Shaping a minibinder to a bacterial T9SS type A sorting domain

A phenylalanine lies exposed on a strand of the target, a bacterial T9SS type A sorting domain-containing protein. Around it are aliphatic and charged side chains, and beside it runs a loop bearing a valine and a leucine. A helical minibinder of 92 residues is set against this surface. None of the designs here has been made or assayed, so every structure and every effect on binding is a prediction.

Target sequence: MPTEYKLEQNYPNPFNPSTIISYQLPKAGNVTLKVFDVLGREVATLVDEFRTAGSYEVEFNPASSIKNPASGIYFYQLKAGEFVETKKMLLLK

Starting binder: MKNYDEEEILETLEAIIDLLKKAGLGEFVEGTPKWMRLLYPDMTEDEKILFLEEFIEKVEKLLEEFDIEDKEDLEKILSGLDFLYEIVEENR

The phenylalanine is the target's Phe75. At the start, the binder covers it with Trp35 and Leu39 from helix 2, Met43 from the following loop, and Phe51 from helix 3. The binder's Glu54, Phe55 and Lys58 meet the target's loop at Val38, while its Glu47 forms a salt bridge with the target's Lys88. All swaps are in the binder. Each mutant is built on the current lead, initially this starting design, and compared with it.

1. E27D, F28Y and F51M together give lower predicted affinity, and are dropped. The two loop residues only graze the target before and after. In helix 3, Phe51 rests on the target's Val38 and Phe75, whereas Met51 keeps Val38 but trades Phe75 for Ile73. Losing the contact between aromatic rings is a plausible cost, though the swaps are not separated.

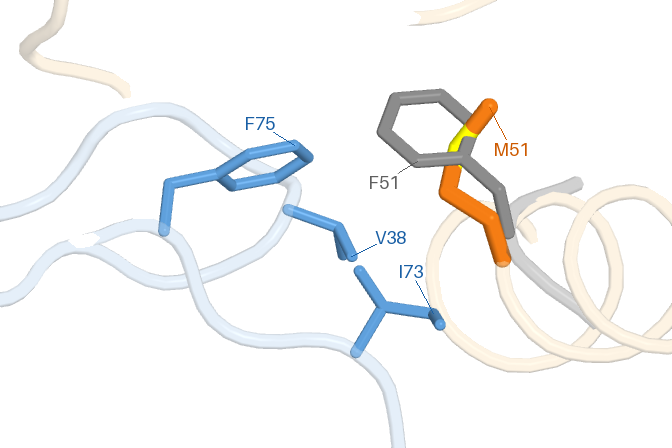
F51M beside the target's Val38, Ile73 and Phe75, with the old side chain gray, the new one orange and target residues blue. Here and below, any dashes link polar atoms that lie close in one sampled model; the text follows the consensus of the predictions, so the two can differ.

2. With E54Q, K58Y and S79E, predicted affinity is lower, so the lead stands. Gln54 keeps the glutamate's hydrogen bond to the backbone of the target's Ile73. Tyr58 lies on the target's Asp37, Val38 and Leu39 as the lysine does, without placing a positive charge near its Arg41. Position 79 makes no lasting contact. These contacts do not explain the decline.

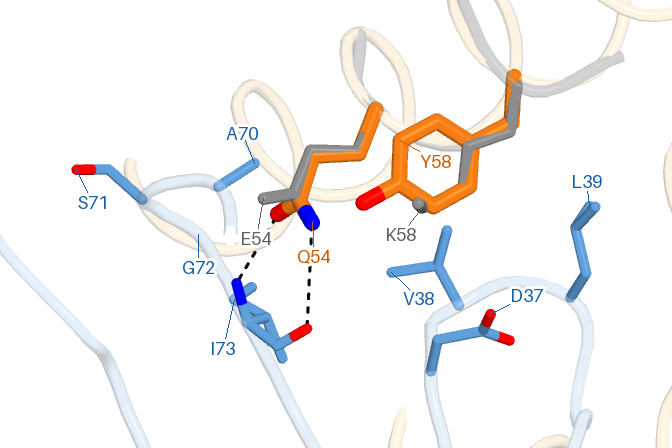
E54Q and K58Y along the target's Asp37 to Leu39 and Ala70 to Ile73.

3. The mutant carrying E30Q and L50F has lower predicted affinity and is set aside. In the binder's loop, Gln30 settles against the target's Gly40 and Arg41, and new backbone hydrogen bonds reach the target's Leu39. In helix 3, however, Phe50 only brushes the target's Ile73, which Leu50 contacts well. A flat ring may fit there less well than a branched chain.

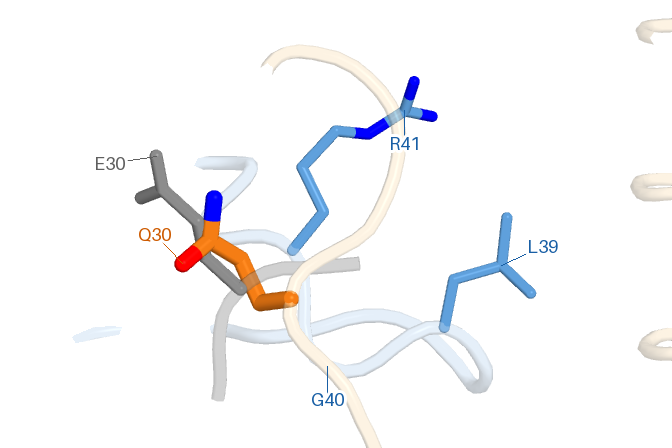
E30Q near the target's Leu39, Gly40 and Arg41.

4. F28L alone leaves predicted affinity about the same, and the lead is unchanged. The loop phenylalanine skims the target's Leu39 and Arg41, while the leucine lies against Arg41. The closer contact brings no evident gain, and the ring appears dispensable.

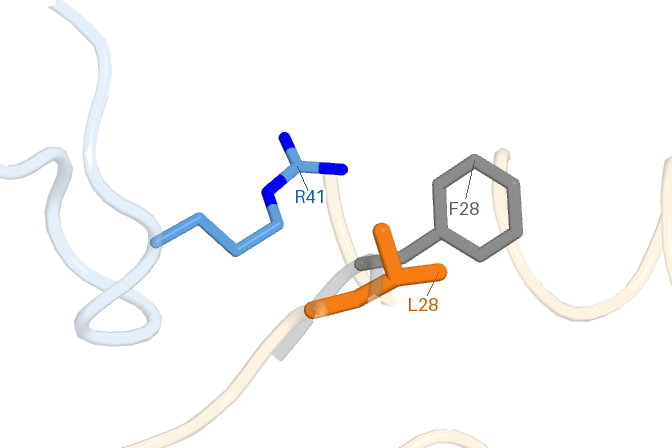
F28L next to the target's Arg41.

5. Predicted affinity is lower for L50K, which is discarded. The lysine still touches the target's Ile73 and also reaches its Leu90. Both are hydrophobic, so the likely penalty is that a charged group gives up some of its water beside residues that offer no compensating charge.

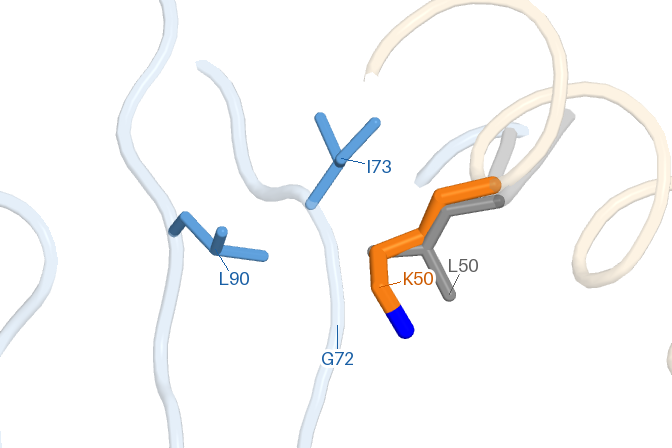
L50K by the target's Gly72, Ile73 and Leu90.

6. Combining W35K, K58R and V59M makes predicted affinity much lower, and the mutant is abandoned. The complex cannot be modelled with confidence, so its new contacts are unknown. In the lead, Trp35 spans the target's Phe36, Phe75 and Thr86, while positions 58 and 59 face the target's loop. Replacing that broad ring with a charged chain is the natural suspect, but an unproven one.

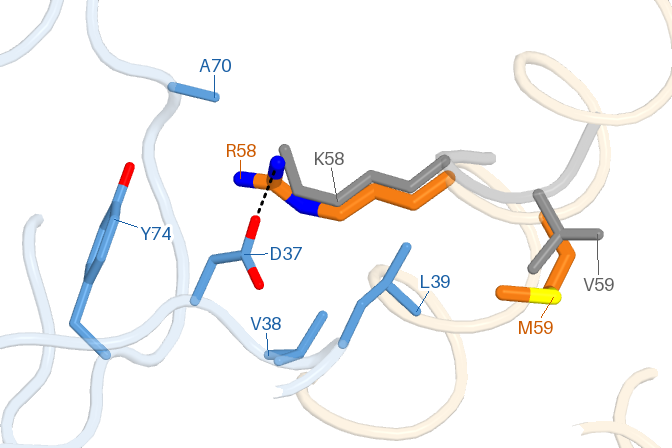
K58R and V59M with the target's Asp37, Val38, Leu39, Ala70 and Tyr74.

7. L39F, D42N and E54A yield far lower predicted affinity, and none is kept. The binder's Phe39 retains the target's Phe75 and Thr86 and extends to Lys87 and Lys88. Its Asn42, like the aspartate, has no stable partner. Ala54 cannot make the hydrogen bond to the target's Ile73 backbone, and Leu50 also leaves that residue. The lost bond may matter, as may the added bulk at 39.

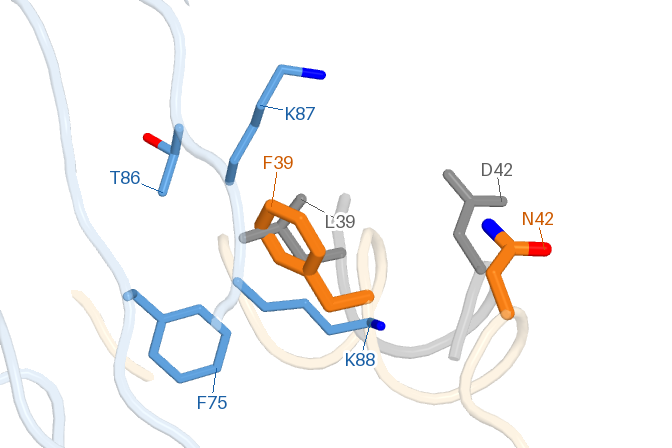
L39F and D42N with the target's Phe75, Thr86, Lys87 and Lys88.

8. With V29E, predicted affinity is higher, and this mutant becomes the current lead. The loop valine touches the target's Leu39. The glutamate instead lies on the target's Phe36, hydrogen-bonds to Gln77 and pairs its backbone with Gly40. Nearby, the binder's Glu27 makes a backbone hydrogen bond with the target's Glu42, and Phe28 closes on the target's Leu39 and Arg41. Although Trp35 loses the target's Phe36, the better-seated loop seems to outweigh this.

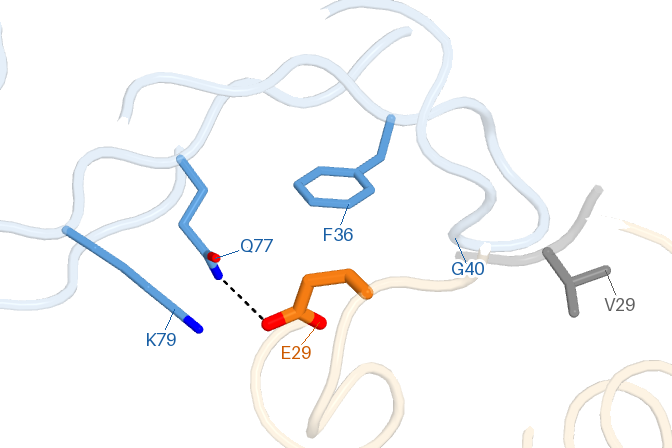
V29E, with the old binder laid onto the new pose, near the target's Phe36, Gly40, Gln77 and Lys79.

9. The set F51I, E54D and V59A shows lower predicted affinity and is not retained. Each swap shrinks a side chain in helix 3. Ile51 trades the target's Val38 for Ile73, Ala59 withdraws from the target's Leu39, and Asp54 no longer bonds to the Ile73 backbone, presumably because it is too short. Any of these losses could contribute.

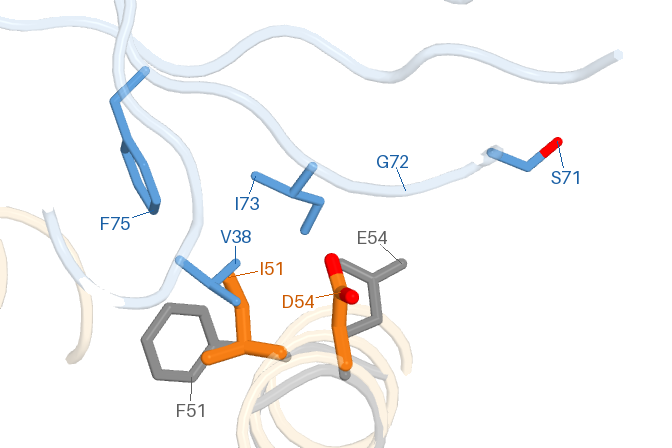
E54D and F51I among the target's Val38, Ser71, Gly72, Ile73 and Phe75.

10. L50I makes little difference to predicted affinity, so leucine stays. Both isomers rest on the target's Ile73, which suggests that hydrophobic character and size count for more here than the position of the branch.

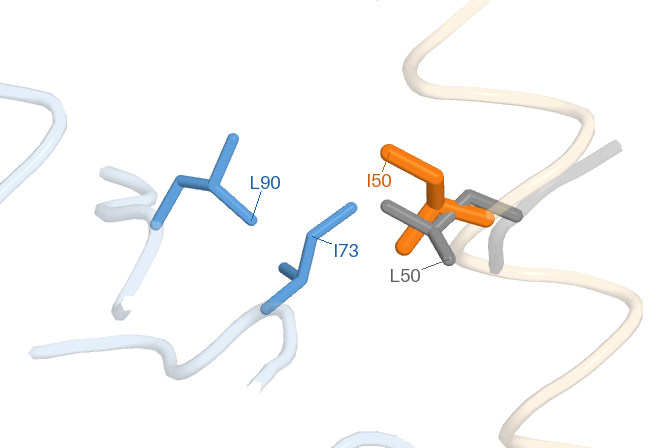
L50I beside the target's Ile73 and Leu90.

11. For M36Q, predicted affinity is lower, and methionine remains. In the current lead, this helix 2 residue only brushes the target's Val38. The glutamine brushes the target's Val38, Leu39 and Gly40, and Trp35 regains the target's Phe36. The contacts offer no clear cause, although an amide may be poorly satisfied beside this nonpolar stretch.

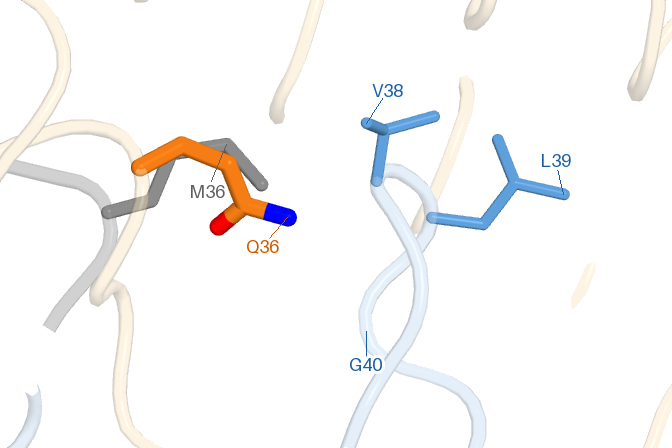
M36Q facing the target's Val38, Leu39 and Gly40.

12. Pairing I17L with E54Q gives higher predicted affinity, and both are carried forward. In helix 1, Leu17 rests against the target's Leu39, which the isoleucine hardly reaches. Gln54 preserves the hydrogen bond to the target's Ile73 backbone without a charge. Trp35 returns to the target's Phe36, while Glu27 and Glu29 give up their backbone bonds. E54Q also appears in mutant 2, with the opposite result, so the credit belongs to the pair.

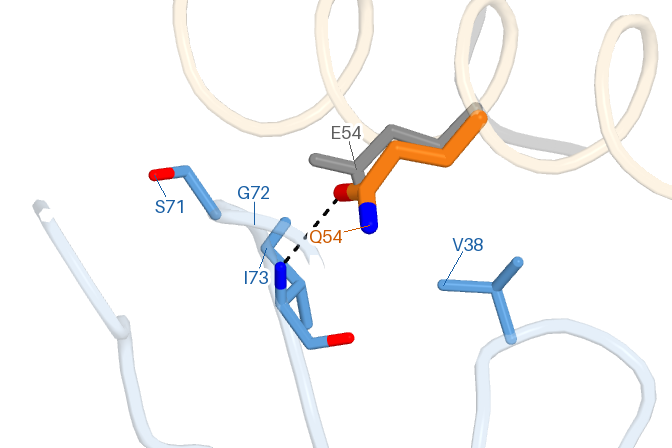
E54Q near the target's Val38, Ser71, Gly72 and Ile73.

13. L39A by itself leaves predicted affinity much lower, and is rejected. The binder's Leu39 covers the target's Phe75, Thr86 and Lys87, whereas alanine reaches only Phe75. Fresh contacts from Glu29 and Thr32 do not make up the difference. This position evidently needs enough side chain to bridge the neighboring strands.

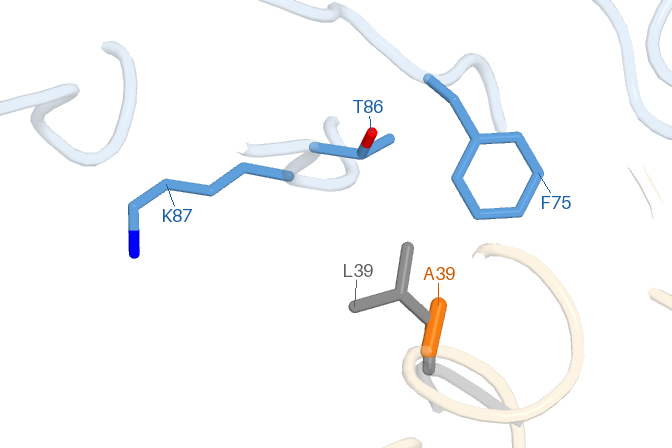
L39A over the target's Phe75, Thr86 and Lys87.

14. Predicted affinity is far lower with M43Y and F51M, and the lead holds. Tyr43 meets the target's Phe75 and Lys88 just as methionine does. Met51 again loses Phe75, while Leu50 parts from the target's Ile73 and Phe55 from its Val38. The echo of mutant 1 points toward position 51, although the bulkier tyrosine could also displace helix 3.

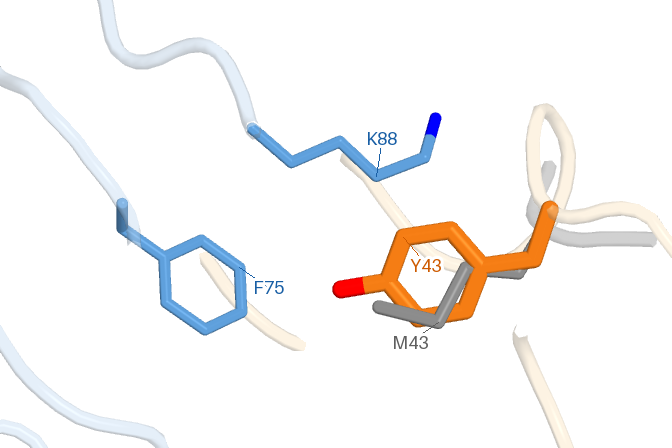
M43Y against the target's Phe75 and Lys88.

15. A mutant with E29Y, E47F and L50E has much lower predicted affinity and goes no further. Glu29 has no persistent contact in the current lead, and Tyr29 gains the target's Phe36, Gly40 and Gln77. Phe47 spreads over the target's Ile73, Lys88 and Leu90 but forfeits the salt bridge to Lys88. Glu50 brings a charge to the hydrophobic Ile73 site and scarcely touches it. The helix 3 swaps are the likelier liabilities.

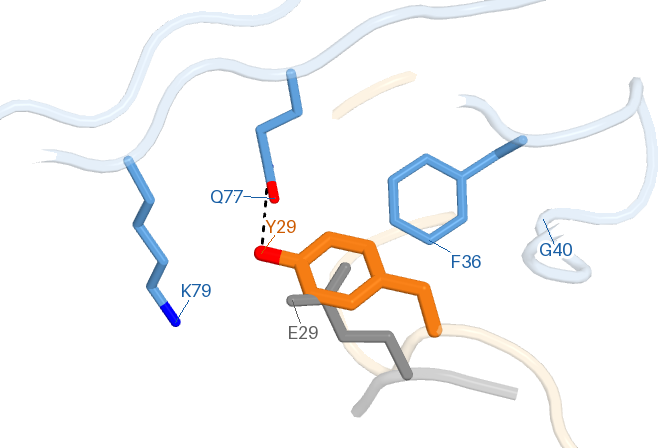
E29Y near the target's Phe36, Gly40, Gln77 and Lys79.

16. G26I, F28L and L39M bring higher predicted affinity, and the lead takes on all three. Ile26 lies against the target's Arg41, where glycine offers no side chain, and Leu28 contacts the target's Gly40 and Arg41. Met39 covers the same target residues as leucine, namely Phe75, Thr86 and Lys87. Glu29 gains a salt bridge with the target's Lys34, though it also nears the like-charged Glu42. A better-anchored loop may explain the gain, but no swap is isolated.

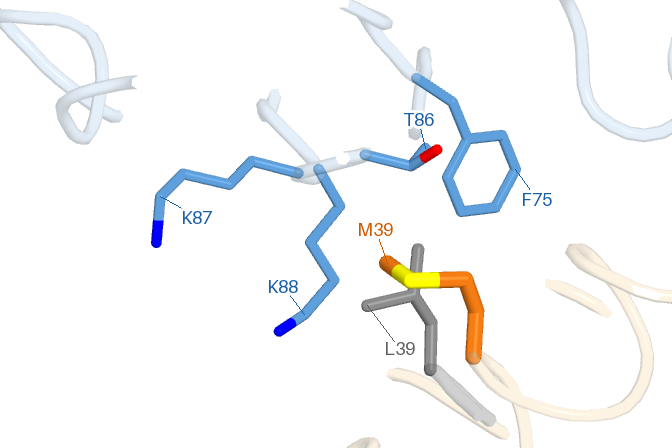
L39M over the target's Phe75, Thr86, Lys87 and Lys88.

17. With E30P, L50I and I87V, predicted affinity is essentially unchanged, and the swaps are not adopted. The binder's positions 30 and 87 make no sustained contact before or after. Ile50 keeps the target's Ile73 and adds Leu90, without apparent benefit.

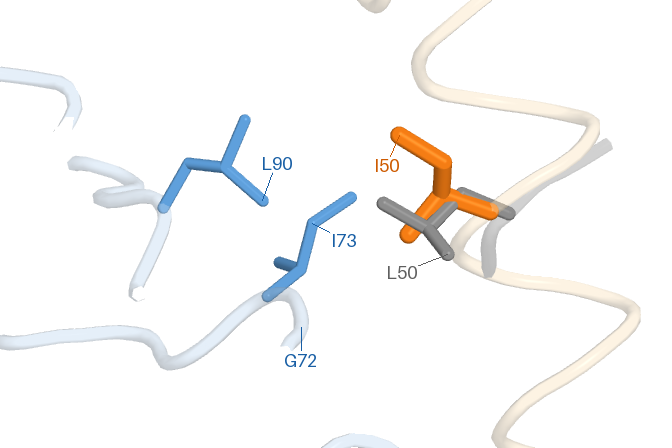
L50I with the target's Gly72, Ile73 and Leu90.

18. L50I alone, on the current lead, again gives about the same predicted affinity, and leucine is kept. The isoleucine simply takes over the contact with the target's Ile73, as it does in mutant 10.

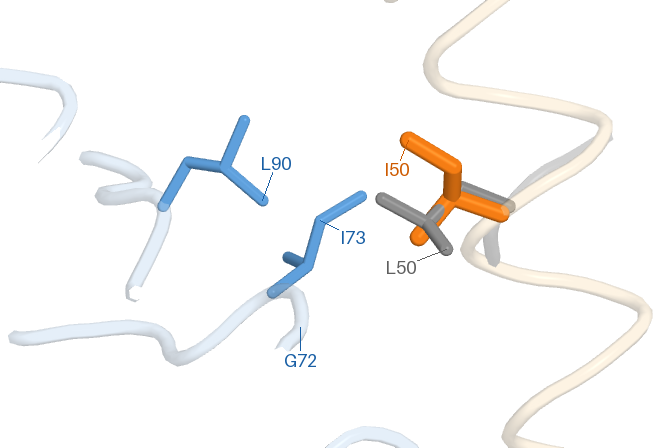
L50I beside the target's Gly72, Ile73 and Leu90.

The best design is mutant 16, which differs from the start by I17L, G26I, F28L, V29E, L39M and E54Q. Its interface is modelled with confidence, and its predicted affinity is far higher than that of the starting binder.

Final binder: MKNYDEEEILETLEAILDLLKKAGLIELEEGTPKWMRLMYPDMTEDEKILFLEQFIEKVEKLLEEFDIEDKEDLEKILSGLDFLYEIVEENR

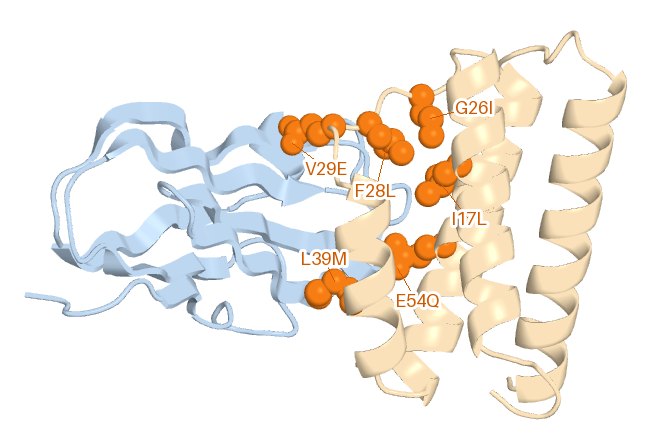
The whole final complex, with the target pale blue, the binder pale orange and the side chains that differ from the start as orange spheres.

The predictions favor a hydrophobic cover for the target's Phe75 and Val38. Binder position 39 has the clearest requirement: leucine or methionine serves, while alanine costs heavily. Methionine is preferred to glutamine at 36, and leucine or isoleucine at 50 suits the target's Ile73. Trp35, Met43 and Phe51 are best retained, though that evidence comes from combined swaps. Phe55 and Leu17 complete the packing against the target's Leu39.

Around this center, the predictions favor a glutamine or glutamate at binder position 54, long enough to reach the target's Ile73 backbone, and Glu47 opposite the target's Lys88. In the binder's loop, glutamate is preferred to valine at 29, and the best design places aliphatic side chains at 26 and 28 along the target's Arg41. The changes to avoid are truncation at 39, charge at 50 and, less certainly, shortening at 54 or removing the rings at 35 and 51. Added contacts alone are no assurance of higher predicted affinity.